Client: How does a nanobody grip a site where acidic, basic and amide side chains sit among greasy and aromatic ones?

Consultant: It has to cover the nonpolar surfaces without stranding polar groups away from water. Here the site belongs to a tetrapod alpha-macroglobulin-like TED domain-containing protein. Every structure and effect we discuss is computed for the interface, not measured.

Client: The target is: MMGAALQNIDRLLAMPHGCGEQNMVRFAPNIYIQQYLEKSGQLTPEIRDKAQGFLKSGYQRELKYKHDDGSYSAFGKSDATGNTWLTAFVVKCFGQARPYIFIDQQHIEDALKWLQQHQMESGCFQSVGKLLNNALQV

The starting nanobody, our first reference, is: QVQLVESGGGLVQPGGSLRLSCVDSRSFSGALIMNWYRQAPGKERELVAALSPDGETEYADSVKGRFTISRDNAKNTVYLQMRDLKPEDTAVYYCNLIDVELMRESPWGQGTQVTVSS

The predicted pose of the binder on its target:
């Protein structure tokens, strides 16, 4: 019973891909499954290496969607402006990934600076503030 | 099991308009990323429009100013309003929903054919 549950959960680890939003939604499970298995004592070196490899790949891919001002968007620089929701989600996910892979802190800082400037303009303060609070907790 | 159903495609002359619809028979669970993709013959499926949970939209350069993505929460429907259609817009159009809370992406539907020709 325990072995079957462990086998199934590691199949949820997957290589992130797609546009800026799809990549990040596929990035996040590689963090949460790893956290779950750590806390339950079920994290093997093989599963850890697989999850961290997928996190490294997803991190590098998401940087392709980064704007010069530190924000992120679905099409990256071909979008006129960064996307507030996605930029906050990237900060959250990169912050949560820091224990597992190298994340250049400058990307997080750039994104936070951009979010501060745009949070007052969006009118969606609760959603953005919630994501930022979660990302700042380590 | 449950799949998205795209509709609203058809044959239209250059400069014409179409509105595509995408319906999910299940209730949306909350924060959704909503996308429209298209696939022309012999090409890869490409993102055309994206709608973030907070209402922000992004568009491919080839469709900016001509296409508009929107949603109607009461009808569980996502729309792609297409104006000033060009032969290059000929493709099968697919919608895609991502539930951020469940971290689930919808399966692809059959899509809806848009053909722009004189």
């Amino acid at each position: 019973m325990m072995g079957a549950a462990l086998q199934n959960i590691d199949r949820l680890l997957a290589m992130p891909h797609g546009c800026g939003e799809q990549n990040m939604v596929r990035f996040a499970p590689n963090i949460y499954i790893q956290q779950y298995l750590e806390k339950s004592g079920q994290l093997t070196p093989e599963i850890r290496d697989k999850a961290q490899g997928f996190l490294k790949s997803g991190y590098q891919r998401e940087l392709k969607y980064k704007h010069d001002d530190g924000s992120y968007s679905a099409f990256g620089k071909s979008d006129a402006t960064g996307n507030t929701w996605l930029t906050a989600f990237v900060v959250k996910c990169f912050g949560q990934a820091r224990p597992y892979i190298f994340i250049d802190q400058q990307h997080i800082e750039d994104a936070l600076k951009w979010l501060q400037q745009h949070q007052m303009e969006s009118g969606c303060f609760q959603s953005v503030g919630k994501l930022l609070n979660n990302a700042l907790q380590v | 099991q449950v799949q998205l159903v795209e509709s609203g495609g058809g044959l239209v002359q250059p400069g014409g308009s179409l509105r595509l619809s995408c319906v999910d028979s299940r209730s949306f669970s909350g924060a959704l990323i909503m996308n429209w993709y298209r696939q022309a013959p012999g090409k890869e499926r490409e993102l055309v429009a994206a709608l973030s949970p907070d209402g922000e939209t992004e568009y491919a350069d080839s469709v900016k100013g001509r296409f508009t993505i929107s949603r109607d929460n009461a009808k569980n429907t996502v729309y792609l309003q297409m104006r000033d259609l060009k032969p290059e817009d000929t493709a099968v159009y697919y919608c895609n929903l991502i539930d951020v809370e469940l971290m689930r992406e919808s399966p692809w539907g059959q899509g809806t054919q848009v053909t722009v020709s004189s």

Numbering is sequential along each chain, with no antibody scheme. Replacements are always in the binder, and the residues they touch are the target's.

The first mutant combines Ile33Thr and Ile98Arg. Ile33, in CDR1, rests on Glu21 and Trp85; Ile98, in CDR3, on Gln22 and Val25. Is its grip tighter?

Consultant: Seemingly not; its predicted grip loosens greatly, with no reliable binding arrangement. Both replacements put polar groups into greasy contacts, so either could be responsible.

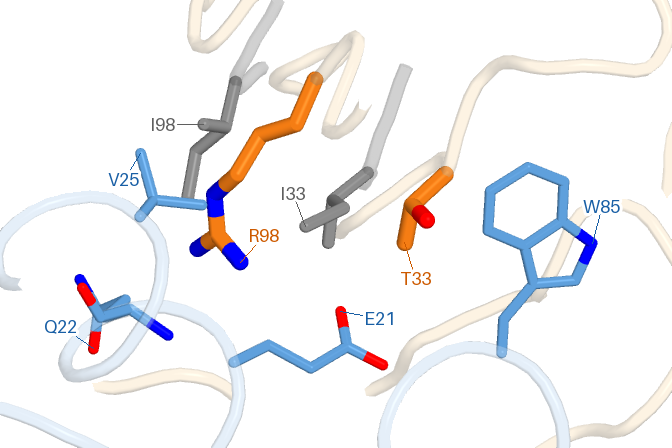
Ile98Arg and Ile33Thr near Glu21, Gln22, Val25 and Trp85, with old side chains gray, new ones orange and target residues blue. In every panel, a dashed line is a polar contact in that particular model; the text goes by what most predictions agree on, which may be fewer bonds.

Client: Take Ile33Leu with CDR2's Ser52Tyr and Pro53Val. Ser52 hydrogen-bonds to Glu21 and Asn83, while Pro53, like Ile33, touches Trp85. Does this mutant hold on as well?

Consultant: No, far less well in the prediction, which cannot place it confidently. Tyrosine may crowd serine's space, but the replacements are not separated.

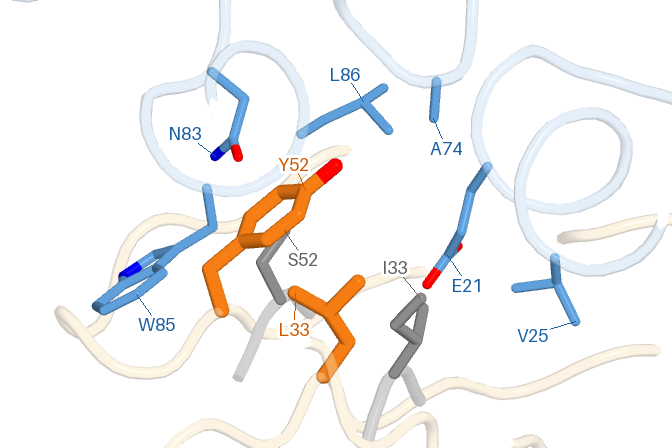
Ser52Tyr and Ile33Leu near Glu21, Asn83 and Trp85.

Client: Glu58, in CDR2, hydrogen-bonds to Asn83 and Ala74's backbone, close to the like-charged Glu21 and Asp79. Met103, in CDR3, touches Ala28 and Tyr32. What do Glu58Val and Met103Tyr do?

Consultant: They sharply weaken predicted binding, leaving no dependable pose. Losing glutamate's hydrogen bonds may outweigh any relief from repulsion, though tyrosine could also contribute.

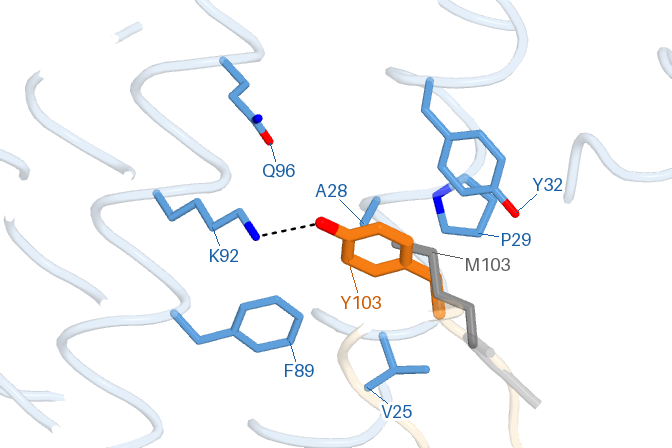
Met103Tyr near Ala28, Pro29 and Tyr32.

Client: Asp54, in CDR2, touches Cys124. Does Asp54Trp, with Ser52His at the hydrogen-bonding serine, strengthen or weaken the complex?

Consultant: It weakens the modelled complex greatly, and the placement becomes uncertain. Two added rings may overfill the space.

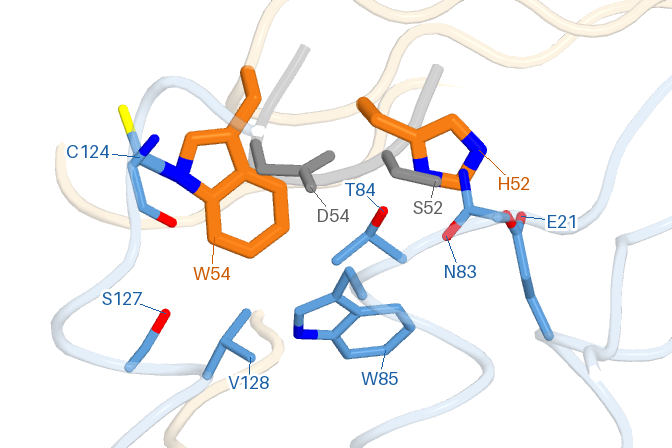
Asp54Trp and Ser52His near Asn83, Trp85 and Cys124.

Client: Pro53 and CDR3's Val100 both touch Trp85, and Val100 also reaches Phe89. Does Pro53Arg with Val100Phe hold more tightly?

Consultant: Seemingly not; the computed grip is far looser, without a credible pose. Extra bulk or the loss of proline's rigidity could explain it.

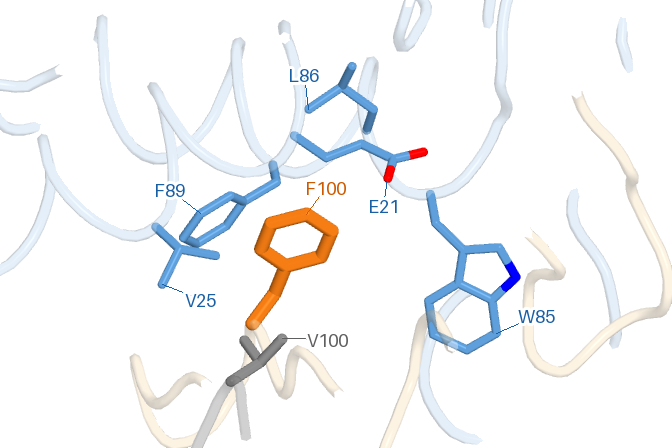
Val100Phe near Trp85 and Phe89.

Client: What about Gly30Ser, Ile98Leu and Met103Phe? Gly30, in CDR1, has no lasting contact; Ile98 meets Gln22 and Val25, and Met103 meets Ala28 and Tyr32. Does this hold as well?

Consultant: Yes, and even better by prediction, so it becomes the reference. Leu98 adds Glu21, Phe103 adds Pro29, and binder Glu58 gains Ser73, while Ser30 makes no stable contact. Fuller packing along the target's helix is plausible, though no single replacement can be credited.

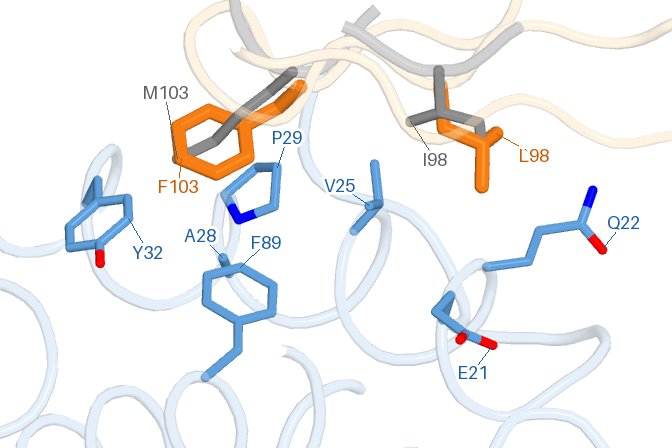
Met103Phe and Ile98Leu near Glu21, Val25, Pro29 and Tyr32.

Client: Glu56, in CDR2, lies against Asn83 and Thr84 and hydrogen-bonds to the backbone of Thr84 and Trp85. Pro53 touches Trp85. What do Pro53Ala and Glu56Asp do?

Consultant: They greatly weaken predicted binding, and no convincing pose emerges. Shortening both side chains may leave the loop poorly anchored.

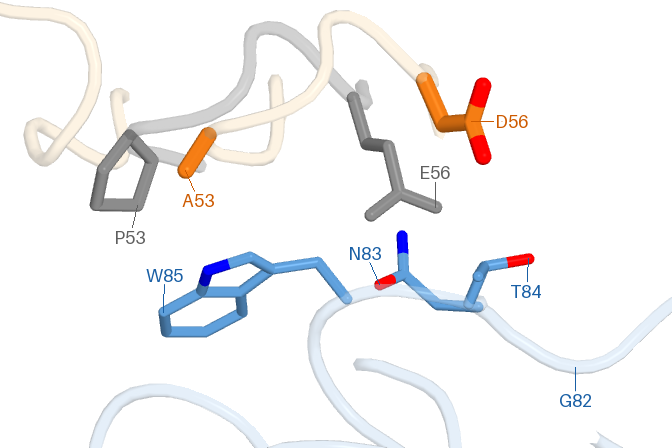
Glu56Asp and Pro53Ala near Asn83, Thr84 and Trp85.

Client: In this reference, Ser52 hydrogen-bonds to Asn83. Does Ser52His alone strengthen or weaken the complex?

Consultant: It weakens it severely in the model, with no settled placement. Histidine can hydrogen-bond too, but its ring probably does not fit.

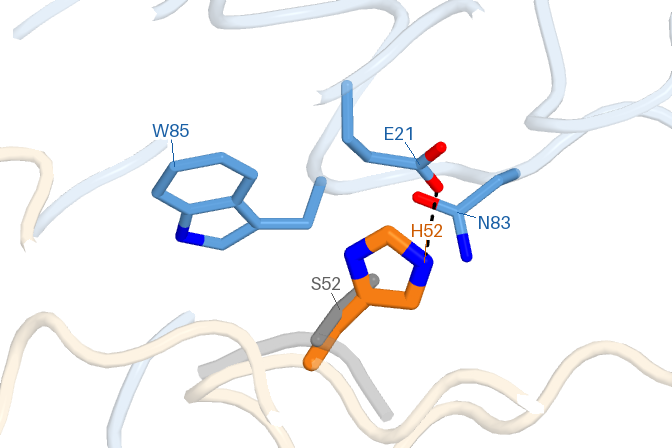
Ser52His near Glu21, Asn83 and Trp85.

Client: Does Glu56Asp alone, at the residue bonded to the Thr84 and Trp85 backbone, grip more tightly?

Consultant: Seemingly not; the predicted grip loosens. Asp56 only grazes Asn83 and Thr84. It keeps the charge but, one carbon shorter, apparently cannot reach the backbone.

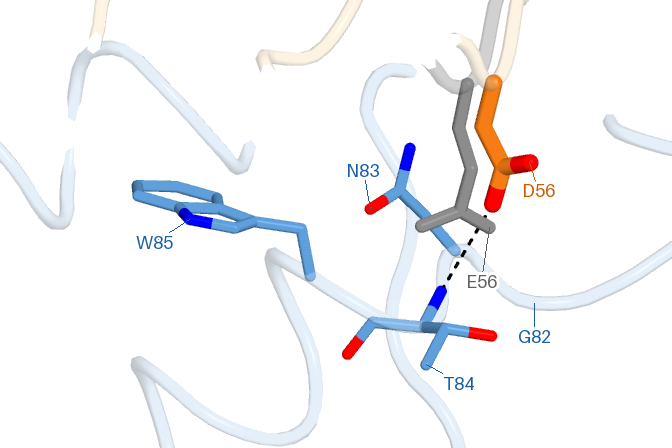
Glu56Asp near Asn83, Thr84 and Trp85.

Client: Leu98 touches Glu21, Gln22 and Val25, and Val100 touches Trp85. Does Leu98Tyr with Val100Ile hold as well?

Consultant: No, it is expected to hold far less well, and its position is unresolved. Both side chains grow, which suggests crowding at one or both.

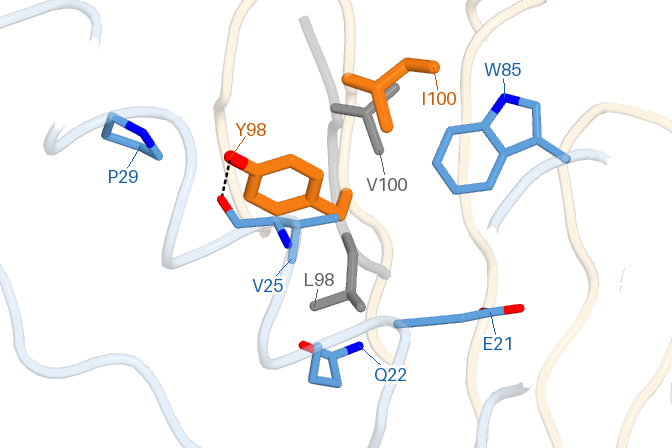
Leu98Tyr and Val100Ile near Gln22, Val25 and Trp85.

Client: Pro53 rests on Trp85, Glu58 sits near the acidic Glu21 and Asp79, and CDR3's Arg104 skims Val25. What do Pro53Ile, Glu58Arg and Arg104Leu do?

Consultant: They weaken computed binding drastically, with no trustworthy pose. Arginine suits nearby acids in principle, but may not reproduce glutamate's hydrogen bonds to Ala74 and Asn83. The accompanying replacements cloud that inference.

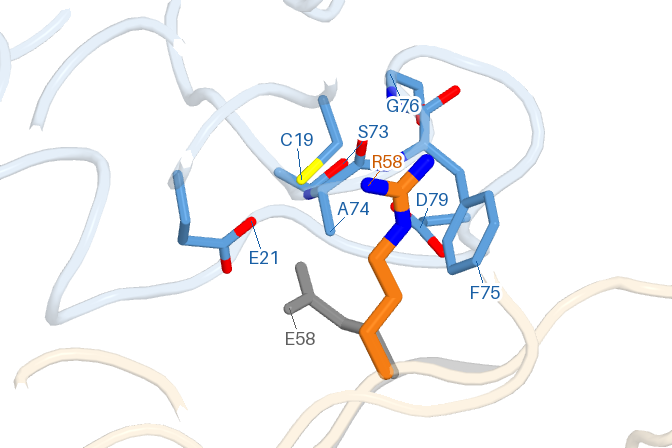
Glu58Arg, laid onto the earlier design's pose, near Glu21, Ala74, Phe75 and Asp79.

Client: Glu105, in CDR3, hydrogen-bonds to Gln22 and forms a salt bridge with Arg26. Does Glu105Arg strengthen or weaken the complex?

Consultant: It weakens the predicted complex greatly, and no clear arrangement remains. Attraction to Arg26 probably turns into repulsion.

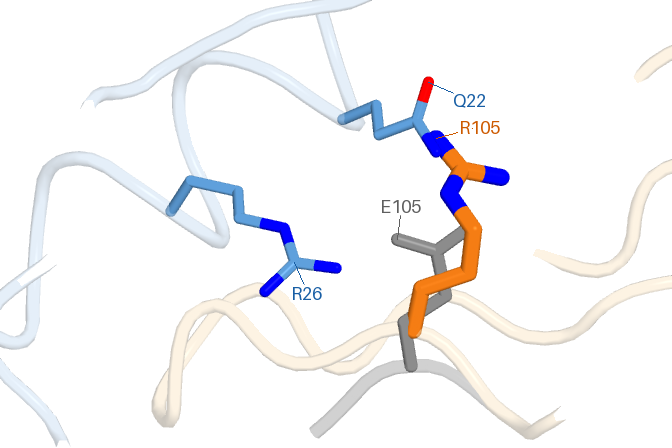
Glu105Arg, laid onto the earlier design's pose, near Gln22 and Arg26.

Client: Ser52Ala removes the hydroxyl that bonds to Asn83. Is the grip tighter?

Consultant: Seemingly not; the modelled grip loosens. Ala52 just brushes Asn83 and Trp85. Taken with histidine, this suggests the position needs both small size and a hydrogen bond.

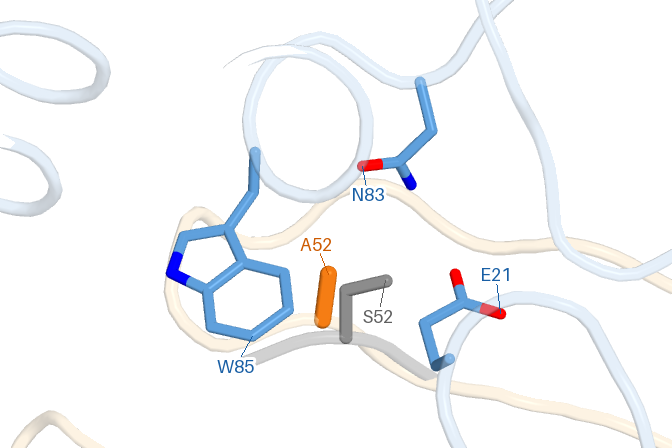
Ser52Ala near Glu21, Asn83 and Trp85.

Client: Val100Ala trims a side chain resting on Trp85. Does it hold as well?

Consultant: Yes, and even better in the prediction, making it the reference. Ala100 touches Trp85 and Phe89, although binder Leu98 loses Val25. A methyl group may let the loop settle closer to the rings, consistent with the poorer mutants carrying isoleucine or phenylalanine here.

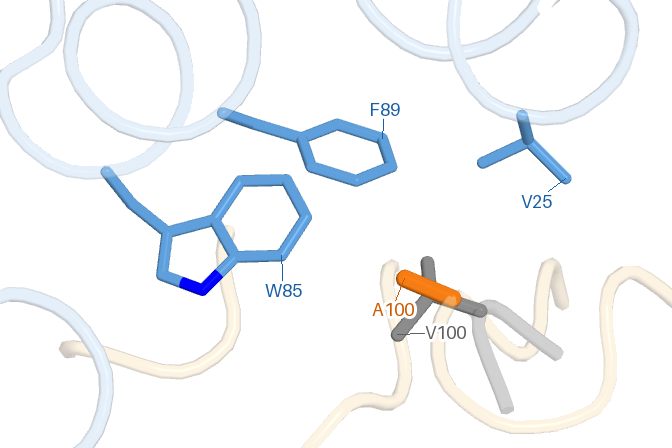
Val100Ala near Val25, Trp85 and Phe89.

Client: Now Ser52 bonds to Asn83, Leu98 touches Gln22, and Arg104 skims Val25. What do Ser52Lys, Leu98Phe and Arg104Lys do?

Consultant: They weaken predicted binding sharply, leaving the pose in doubt. Lysine at 52 or the ring at 98 may be too large.

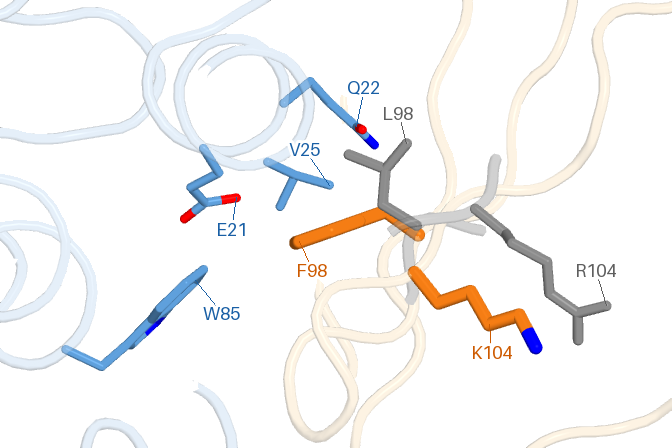
Leu98Phe and Arg104Lys near Gln22, Val25 and Trp85.

Client: Asp99, in CDR3, only grazes Val25. Does Asp99Phe strengthen or weaken the complex?

Consultant: It weakens the computed complex greatly, with no reliable placement. So marginal a contact does not explain this; aspartate may help shape the loop.

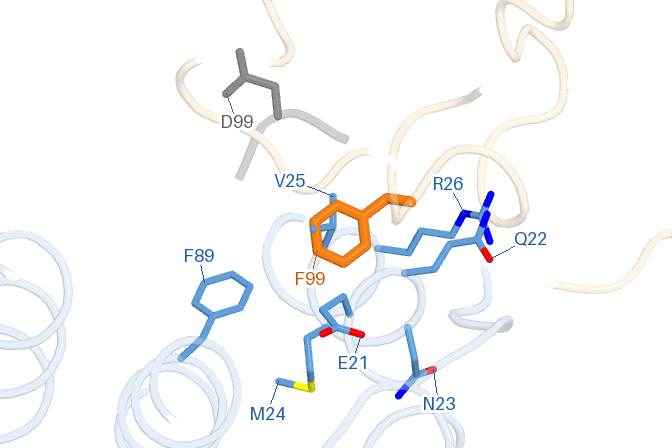
Asp99Phe, laid onto the earlier design's pose, near Gln22, Val25 and Arg26.

Client: In CDR1, Ile33 rests on Glu21 and Trp85, while Met34 has no persistent target contact. Does Ile33Val with Met34Ala hold more tightly?

Consultant: Seemingly yes; the predicted grip improves, and this becomes the reference. Val33 keeps both contacts. Binder Asn35 and Tyr37 now press against Gln22, and Ser52 bonds to Glu21, though Glu58 loses its bond to Ala74's backbone. Less bulk may allow closer seating, through either replacement.

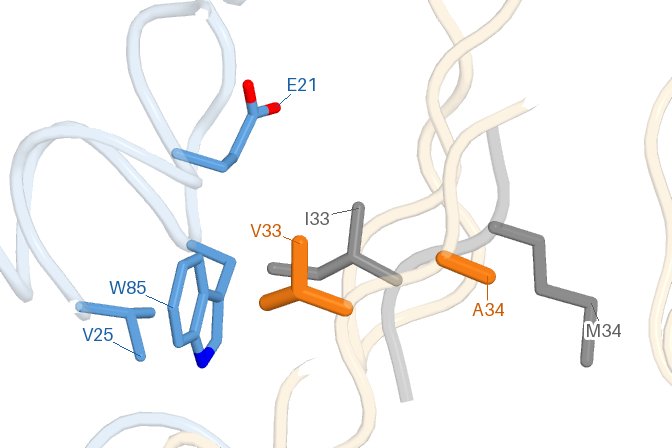
Ile33Val and Met34Ala near Glu21, Val25 and Trp85.

Client: With Asp99Ile, again at the residue grazing Val25, does the mutant hold as well?

Consultant: No, it is predicted to hold far less well. Ile99 makes no lasting contact. Binder Glu56 gains a hydrogen bond to Thr84, but Asn35 and Tyr37 lose their packing against Gln22, and Ser52 its bond to Glu21. As with phenylalanine, an indirect effect on loop shape seems plausible.

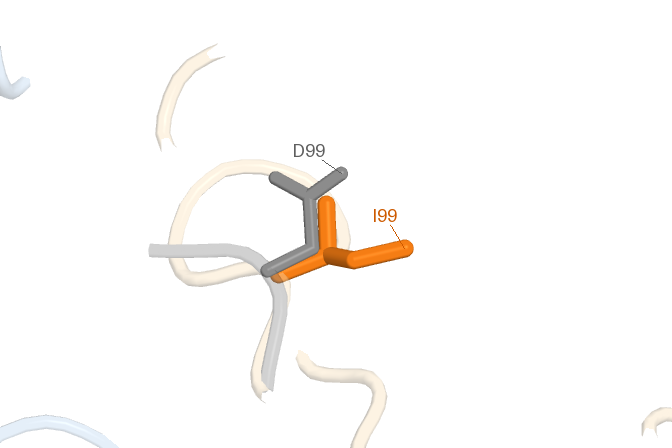
Asp99Ile, with no target residue close enough to be drawn.

Client: Which design is best overall?

Consultant: The one carrying Gly30Ser, Ile33Val, Met34Ala, Ile98Leu, Val100Ala and Met103Phe. Its predicted binding is far better than the starting design's, with a confidently modelled interface.

Its sequence is: QVQLVESGGGLVQPGGSLRLSCVDSRSFSSALVANWYRQAPGKERELVAALSPDGETEYADSVKGRFTISRDNAKNTVYLQMRDLKPEDTAVYYCNLLDAELFRESPWGQGTQVTVSS

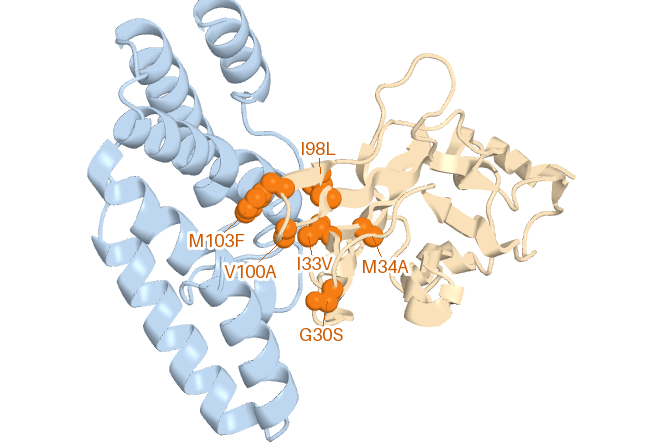
The final complex, with the target pale blue, the binder pale orange and side chains that differ from the start as orange spheres.

Client: So what does this target want from a binder?

Consultant: The predictions favor compact nonpolar residues against target Trp85, namely binder Val33, Pro53 and Ala100. Along the target's helix, they favor Leu98 on Gln22 and Val25, and Phe103 across Val25, Ala28, Pro29 and Tyr32. Framework Leu47 and Ala60 cover target Phe75, though neither is varied here.

They also favor well-placed polar groups: a small hydroxyl at 52 for target Glu21 and Asn83, glutamate's full reach at 56 for the Thr84 and Trp85 backbone, and an acid at 105 for Arg26. Binder Asn35, Tyr37 and Asn96 hydrogen-bond to target Gln22. Glu58 seems worth keeping despite its acidic neighbors, although it is never replaced alone.

They disfavor bulk or a missing hydroxyl at 52, shortening at 56, positive charge at 105 and large greasy replacements for Asp99. Aromatics at 98 and bigger residues at 100 also look unfavorable, on evidence from combined replacements only.